# Antibody substitutions at the surface of UPF0235 protein A2V45_07930

The target, the bacterial UPF0235 protein A2V45_07930: MKGEGEARKKLLTVRVHPGSRKAKVEKLGEGEYRVHVLAPPEKGEANREVVAALADHFGLPPSRLRIVRGERSRIKLVALEPRG

The starting antibody Fv: VH: QVQLQQSDAELVKPGASVKISCKASGYTFTLLSMHWAKQKPEQGLEWIGYIKRLDGETKYNEKFKGKATLTADKSSSTAYMQLNSLTSEDSAVYFCKRSNGEHWGQGTTLTVSS VL: DIQMTQSPASLSVSVGETVTITCRASENILLGPAWYQQKQGKSPQLLVYAADMLADGVPSRFSGSGSGTQYSLKINSLQSEDFGSYYCQHTTDSPRTFGGGTRLEIK

The predicted pose of the binder on its target:
Amino acid sequence: MKGEGEARKKLLTVRVHPGSRKAKVEKLGEGEYRVHVLAPPEKGEANREVVAALADHFGLPPSRLRIVRGERSRIKLVALEPRG
Amino acid sequence: QVQLQQSDAELVKPGASVKISCKASGYTFTLLSMHWAKQKPEQGLEWIGYIKRLDGETKYNEKFKGKATLTADKSSSTAYMQLNSLTSEDSAVYFCKRSNGEHWGQGTTLTVSS
Amino acid sequence: DIQMTQSPASLSVSVGETVTITCRASENILLGPAWYQQKQGKSPQLLVYAADMLADGVPSRFSGSGSGTQYSLKINSLQSEDFGSYYCQHTTDSPRTFGGGTRLEIK
Repeated sequence: MKGEGEARKKLLTVRVHPGSRKAKVEKLGEGEYRVHVLAPPEKGEANREVVAALADHFGLPPSRLRIVRGERSRIKLVALEPRG
Repeated sequence: QVQLQQSDAELVKPGASVKISCKASGYTFTLLSMHWAKQKPEQGLEWIGYIKRLDGETKYNEKFKGKATLTADKSSSTAYMQLNSLTSEDSAVYFCKRSNGEHWGQGTTLTVSS
Repeated sequence: DIQMTQSPASLSVSVGETVTITCRASENILLGPAWYQQKQGKSPQLLVYAADMLADGVPSRFSGSGSGTQYSLKINSLQSEDFGSYYCQHTTDSPRTFGGGTRLEIK
């Protein structure tokens, strides 16, 4: 039972544009989005805005989205967390 | 508790306009987009569009461009949908809903009759 | 635009049976659809989001599944309160189209 549990994790590649005049979510390709946020780069506020904007865009609770890589990067991986 | 309270049923003449309201309470109005849907009697649901209340940005189903105009008033926590140039094809129940789908308004019945 | 083709359009079943409703997207959708139940004269109510995530308060006899373009809602051991209409909806990108609906009736 080794490689049978293929990851079914839903992952998004997110390119962040901080310090924008307007919040916006743009689709760039399959599973890839550009997110414009008002908050300046770095600090937790931009990350919170990214998660909130994506959750609203997809119609999901924000608690189901988590940045799993690139918390300090303008390119982030965001996972949809399954719950039982 | 989250509530989306829609305005009362409307009976209007062809060619008129109507503005349906959806007042939100129990959450921060600006955090979630408001979506609108149409349901004709004994038919399915059609997605009309949404408005992002933070910056007023809208998206429309192409079918409803020119028919529907979505606006919002942050101070009253109310979203609006105006329907123009009404015909009998516009007779339907119209719903508002939050982006995450957990909460819908009760529906507003529009009857367009000569 | 992504079209959601839902089947069957209607279904007559008895209490206690297991029901599967399908929804096919015209192209791959990233997170999968939401599923709603609508009882006559009422607003739709969320059952499932993102293909397989059960909304709070929804009985465990409901489950969603699927990936890519093929999705299903399953109702195990149907109860009398489960009769009504069911809709899938694409929620990832605009337009947020609904499936045509499935009317679930008592046999």

The site centered on target residues Asp56 to Pro61, at the end of a helix, flanked by Lys10, Leu12, Lys27, Tyr33, Arg64 and Leu80. Antibody residues carry the prefix H: (heavy) or L: (light) and are numbered sequentially along each chain; unprefixed residues belong to the target. All structures and effects were computed, not measured. Each round modified the template, the best design up to that point.

## Round 1: H:Glu57Asp/L:Met53Tyr/L:Thr92Glu

Computationally, the binder carrying these substitutions bound more favorably than the starting design. In CDR-L2, L:Tyr53 kept methionine's contacts with Arg64, Leu80 and Pro82 and added a hydrogen bond to the Glu81 backbone. In CDR-L3, L:Glu92 gave up threonine's contact with Phe58, hydrogen-bonded to Tyr33 and took over the Lys27 salt bridge from L:Asp93. H:Asp57 only grazed the target, while nearby H:Lys52 gained a salt bridge to Asp56.

The added polar bonds may have helped, though no substitution could be credited individually. This variant became the template.

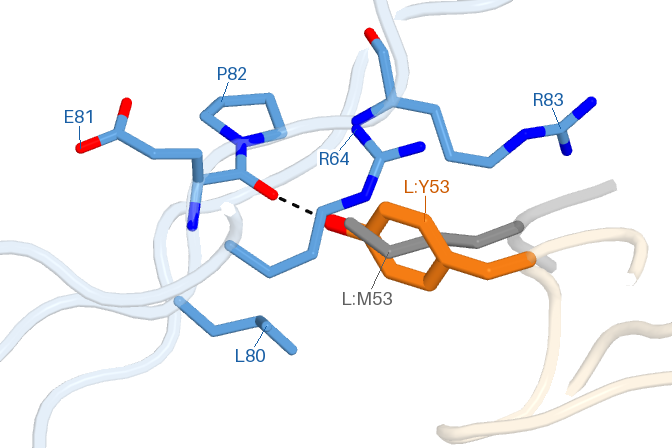
L:Met53Tyr beside Arg64 and Leu80 to Arg83, with the old side chain gray, the new one orange and target residues blue. In every panel, a dashed line is a polar contact in that particular model; the description keeps to bonds found in a majority of the models.

## Round 2: L:Ser94Tyr

The variant's predicted affinity was about the same as the template's. Serine had made no steady contact from CDR-L3, whereas tyrosine rested against His57. The H:Lys52 salt bridge to Asp56 disappeared, possibly offsetting that gain. Serine stayed.

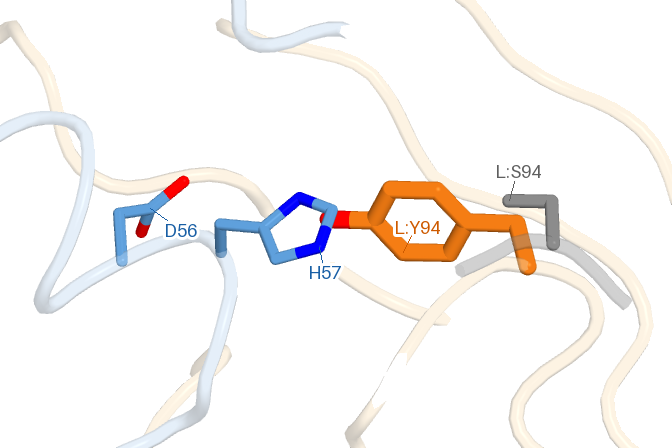
L:Ser94Tyr with Asp56 and His57.

## Round 3: H:Leu54Val

Modelled binding was preserved under H:Leu54Val. This CDR-H2 leucine had only brushed Leu38, so little was apparently lost when the shorter valine fell out of contact. The template was unchanged.

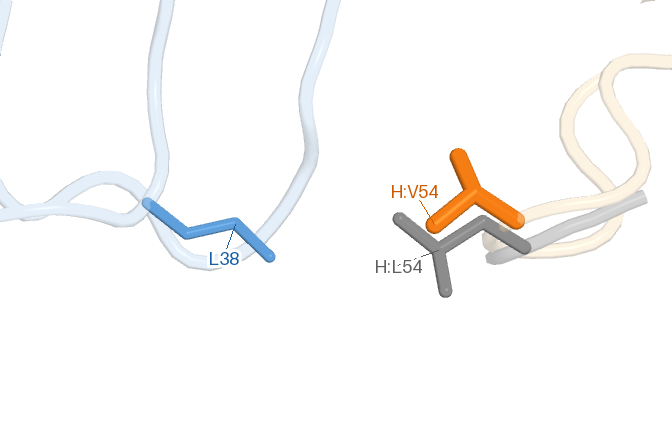
H:Leu54Val with Leu38.

## Round 4: L:Tyr53Ile

The computed result for L:Tyr53Ile was essentially unaltered binding. Isoleucine still lay against Arg64 and Leu80 but lost Pro82 and the hydrogen bond to Glu81. This suggested that nonpolar contact mattered more here than that bond. Tyrosine was retained.

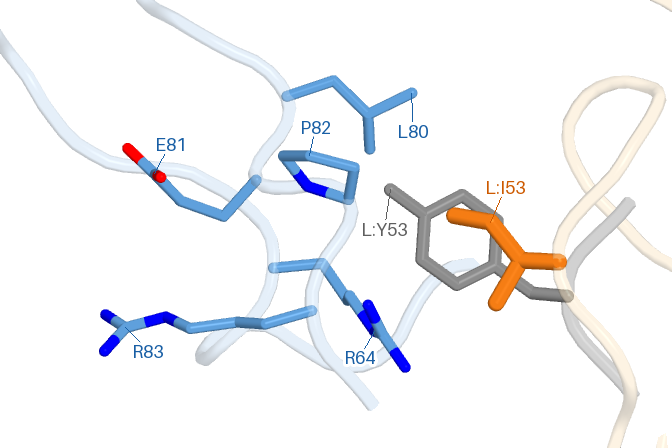
L:Tyr53Ile with Arg64 and Leu80 to Arg83.

## Round 5: H:Ser33Met/H:Leu54Trp/L:Leu31Val

In the prediction, this variant bound comparably to the template and was not adopted. H:Met33 replaced serine's side-chain hydrogen bond to Asp56 with packing, keeping the backbone bond, and the larger H:Trp54 settled against Leu38. In CDR-L1, L:Val31 held Phe58, exchanged Leu80 for Leu60 and met Lys10 through a backbone hydrogen bond. Gains and losses may have balanced.

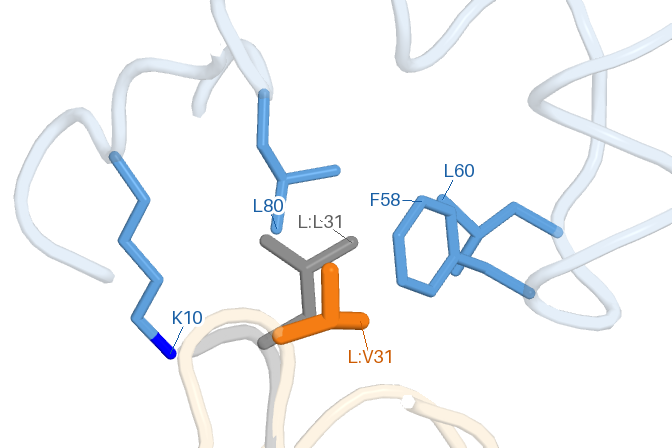
L:Leu31Val among Lys10, Phe58, Leu60 and Leu80.

## Round 6: L:Arg96Asn

Predicted affinity seemed unchanged by L:Arg96Asn. The CDR-L3 arginine had hydrogen-bonded to both the backbone and side chain of His57, while asparagine made no lasting contact. Those bonds apparently added little, perhaps because water could satisfy the same groups. Arginine remained in the template.

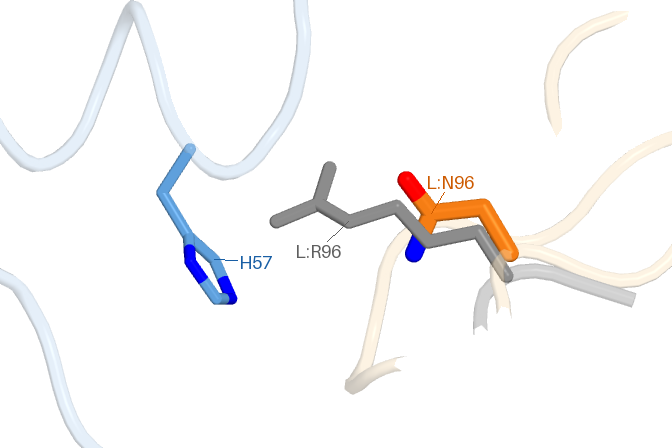
L:Arg96Asn with His57.

## Round 7: L:Leu31Arg/L:Tyr53Asn/L:Arg96Gly

Predicted binding was severely impaired, and the variant was discarded. The model could not place the antibody reliably, so the new contacts were unknown. L:Leu31 had touched Lys10, Phe58 and Leu80, and L:Tyr53 had also covered Leu80. Bringing charged and polar groups to this largely hydrophobic patch was a plausible cause. Losing L:Arg96 had been tolerated in round 6, although glycine could also have loosened its loop.

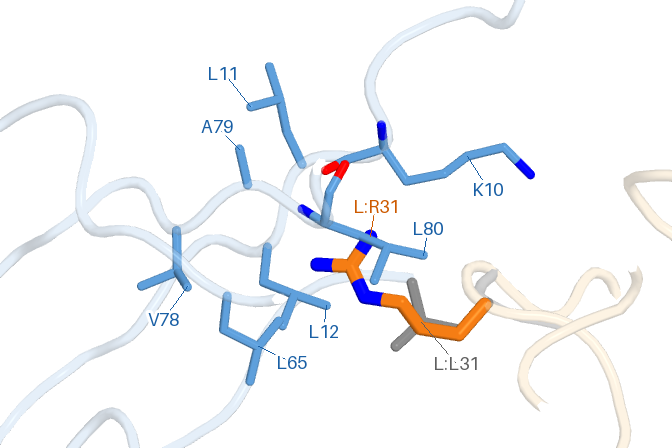
L:Leu31Arg laid onto the template's pose, with Lys10 to Leu12, Leu65 and Val78 to Leu80.

## Round 8: L:Leu30Ile

The calculation gave tighter binding for L:Leu30Ile. Leucine had leaned on Leu12, whereas isoleucine lay against the loop at Glu30 and Gly31, and neighboring L:Leu31 took up Leu12. Branching closer to the backbone may have seated CDR-L1 better, letting it cover both surfaces. This variant became the template.

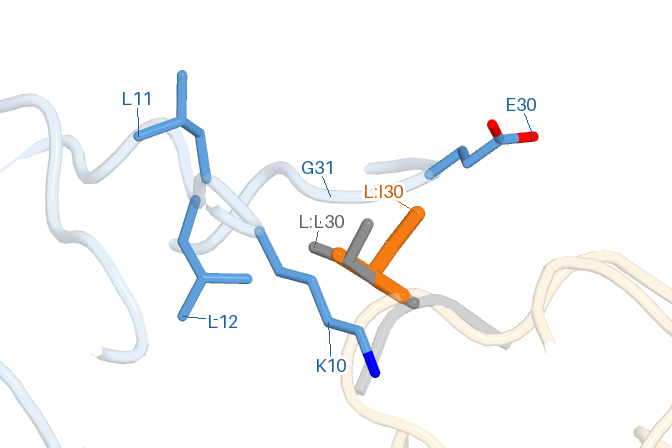
L:Leu30Ile with Lys10 to Leu12, Glu30 and Gly31.

## Round 9: L:Ile29Leu/L:Leu31Phe/L:Tyr53Ile

Computationally, this binder performed on a par with the template, which was kept. L:Phe31 retained leucine's packing with Lys10, Leu12, Phe58 and Leu80 and reached Leu60, but lacked the backbone hydrogen bond to Lys10. L:Ile53 again held only Arg64 and Leu80, and neither residue at L:29 made steady contact. The patch seemed to accept an aromatic ring, although CDR-L1 lost its packing against Glu30.

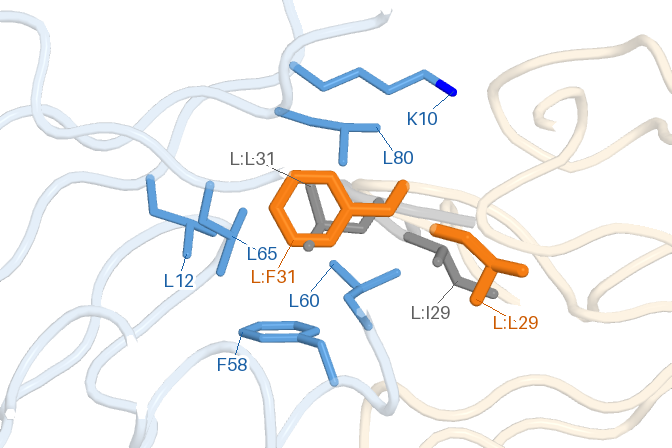
L:Leu31Phe and L:Ile29Leu with Lys10, Leu12, Phe58, Leu60, Leu65 and Leu80.

## Round 10: H:Leu32Phe/L:Leu31Glu/L:Tyr53Arg

This variant's predicted affinity was far lower than the template's, and it was dropped. L:Glu31 lost Leu12 and Leu80 and brought a carboxylate against Phe58 and Leu60, where shedding water would be costly. L:Arg53 left Leu80 and sat near the like-charged Arg64. L:Ile30 also came away from Glu30 and Gly31. H:Phe32, like leucine, only skimmed Asp56, making the light-chain charges the likelier causes.

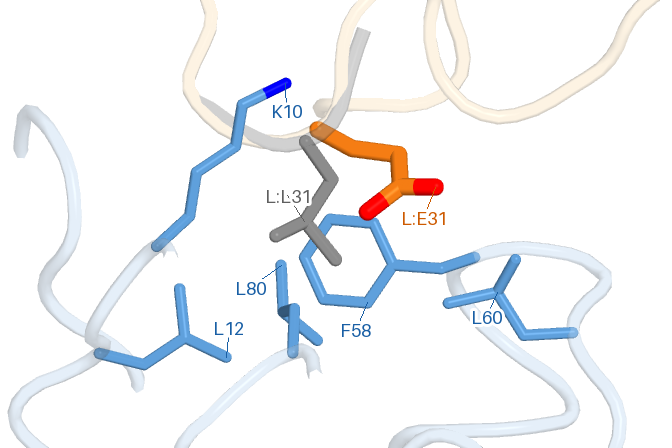
L:Leu31Glu with Lys10, Leu12, Phe58, Leu60 and Leu80.

## Round 11: L:Tyr49Leu

Binding was predicted to hold steady under L:Tyr49Leu. This framework tyrosine had touched Leu60 and Pro61 and hydrogen-bonded to Arg64. Leucine kept only Leu60, while L:Tyr53 exchanged Leu80 for Pro61, perhaps compensating. The template kept its tyrosine.

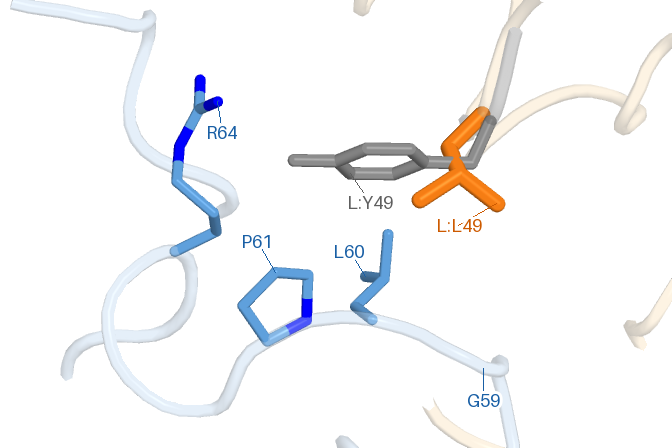
L:Tyr49Leu with Gly59 to Pro61 and Arg64.

## Round 12: L:Arg96Leu

Computed binding for L:Arg96Leu was much as before. Like asparagine, leucine gave up the hydrogen bonds to His57 and formed nothing in their place, reinforcing the inference that they were dispensable. The substitution was not carried forward.

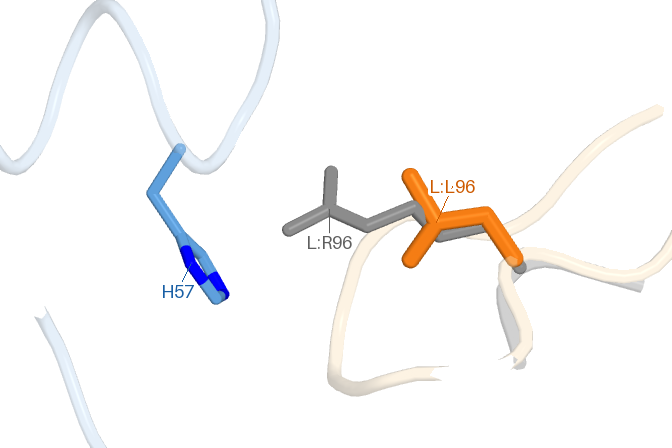
L:Arg96Leu with His57.

## Round 13: H:Asn100Asp/L:Leu31Phe/L:Tyr53Met

In the model, this variant bound about as well as the template and did not replace it. H:Asp100 in CDR-H3 lay closer against Gly59 than asparagine had. L:Phe31 extended to Leu60 and Leu65, while L:Met53 kept Arg64 and Leu80 but lost Glu81 and Arg83. The hydrophobic patch stayed covered, which probably sufficed, but filling it further brought no net gain.

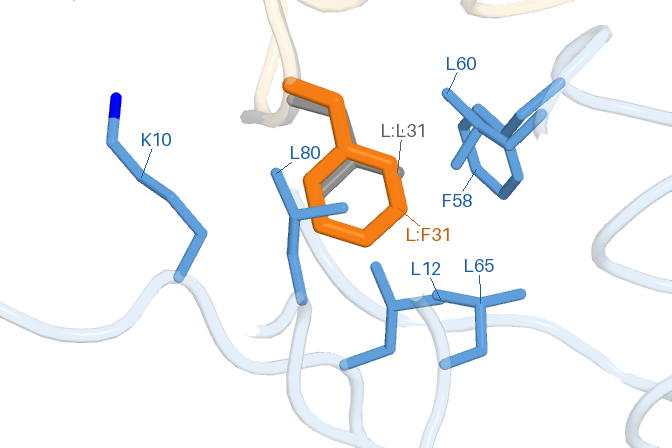
L:Leu31Phe among Lys10, Leu12, Phe58, Leu60, Leu65 and Leu80.

## Round 14: L:Leu31Phe/L:Ala55Glu/L:Glu92Leu

Predicted affinity was much lower than the template's, so the variant was set aside. L:Phe31 packed much as in rounds 9 and 13, where it was tolerated. L:Leu92 touched Phe58 but lost the backbone hydrogen bonds that glutamate had made with Tyr33 and His57, and L:Asn28 and L:Ile30 left Glu30. Those losses were a plausible cause, although L:Glu55, which like alanine made no steady contact, could have acted indirectly.

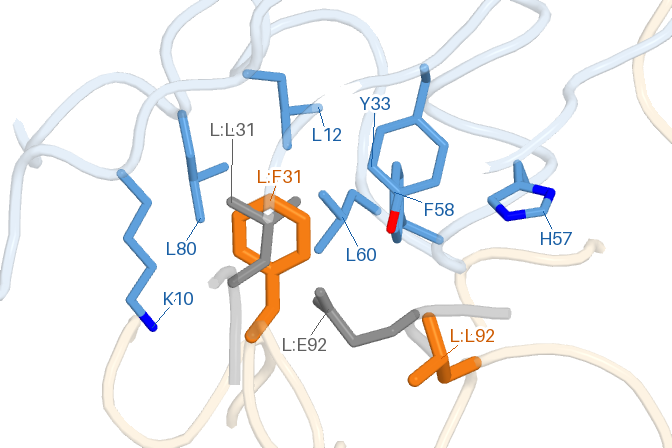
L:Leu31Phe and L:Glu92Leu with Lys10, Leu12, Tyr33, His57, Phe58, Leu60 and Leu80.

## Round 15: H:Lys52Glu/L:Leu31Asp/L:Leu54Asp

Modelled binding was strongly impaired, and the template stood. H:Lys52 had lightly touched Ala23 and Lys24, whereas glutamate sat near the similarly negative Asp56. L:Asp31 repeated the pattern of round 10, losing Leu12 and Leu80 and placing a charge against Phe58 and Leu60. L:Asp54 formed a salt bridge with Arg83 where leucine had made no steady contact, but this apparently could not offset the mismatches.

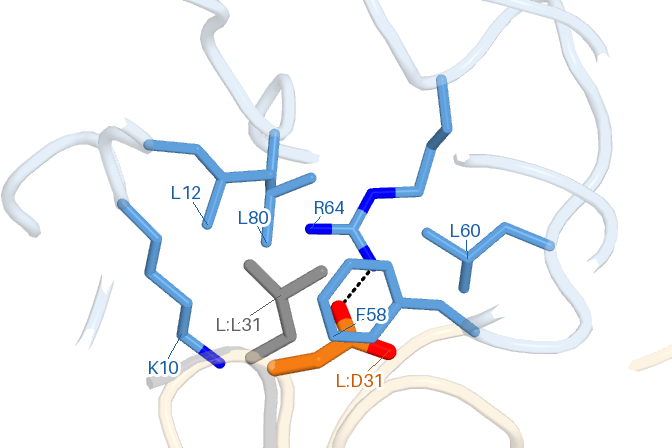
L:Leu31Asp with Lys10, Leu12, Phe58, Leu60, Arg64 and Leu80.

## Round 16: H:Ser99Tyr

The calculation showed no clear change in binding for H:Ser99Tyr. The CDR-H3 serine had hydrogen-bonded to Asp56, while tyrosine spread over Ala55, Asp56 and Gly59. Packing seemingly made up for the lost bond. Serine was retained.

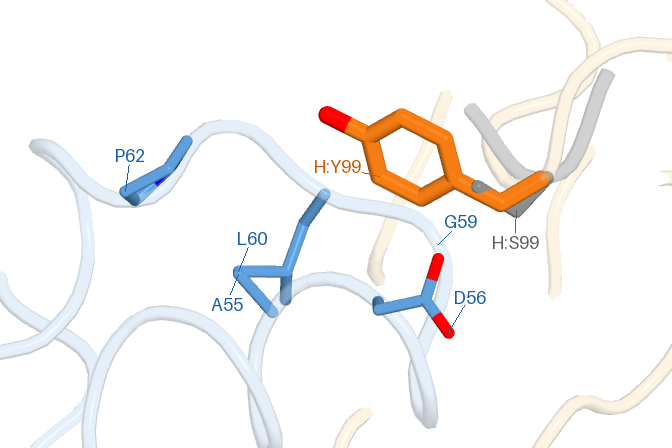
H:Ser99Tyr with Ala55, Asp56, Gly59, Leu60 and Pro62.

## The resulting design and what the target favored

The best design came from round 8 and carried H:Glu57Asp/L:Leu30Ile/L:Met53Tyr/L:Thr92Glu. It was predicted to bind better than the starting antibody, with a confidently modelled interface.

Its sequence: VH: QVQLQQSDAELVKPGASVKISCKASGYTFTLLSMHWAKQKPEQGLEWIGYIKRLDGDTKYNEKFKGKATLTADKSSSTAYMQLNSLTSEDSAVYFCKRSNGEHWGQGTTLTVSS VL: DIQMTQSPASLSVSVGETVTITCRASENIILGPAWYQQKQGKSPQLLVYAADYLADGVPSRFSGSGSGTQYSLKINSLQSEDFGSYYCQHTEDSPRTFGGGTRLEIK

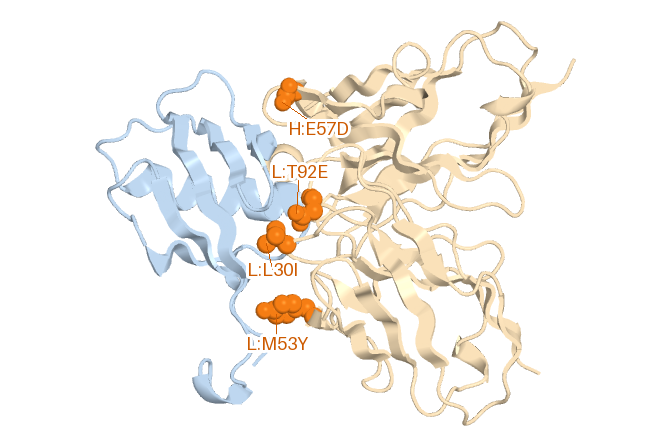
The final complex, with the target pale blue, the binder pale orange and side chains differing from the start as orange spheres.

The light chain carried most of the interface. The predictions favored a hydrophobic residue at L:31, against Leu12, Phe58 and Leu80: leucine served, with valine and phenylalanine tolerated in combinations. They favored tyrosine, isoleucine or methionine at L:53, beside Arg64 and Leu80, and isoleucine over leucine at L:30, the only gain traced to a single substitution. Glutamate at L:92, with its backbone bonds to Tyr33 and His57, appeared worth keeping, although its Lys27 salt bridge did not persist in the final model.

The heavy chain held Asp56 through H:Ser33 and H:Ser99, each of which tolerated a larger side chain. L:49, L:94, L:96 and H:54 also accepted changes without predicted benefit.

The predictions argued against charge at L:31, arginine or asparagine at L:53, leucine at L:92 and an acid at H:52 near Asp56. Each appeared only alongside other substitutions, so these cautions remained inferences. The most consistent concerned L:31, where every charged residue tried came with a large predicted loss of binding.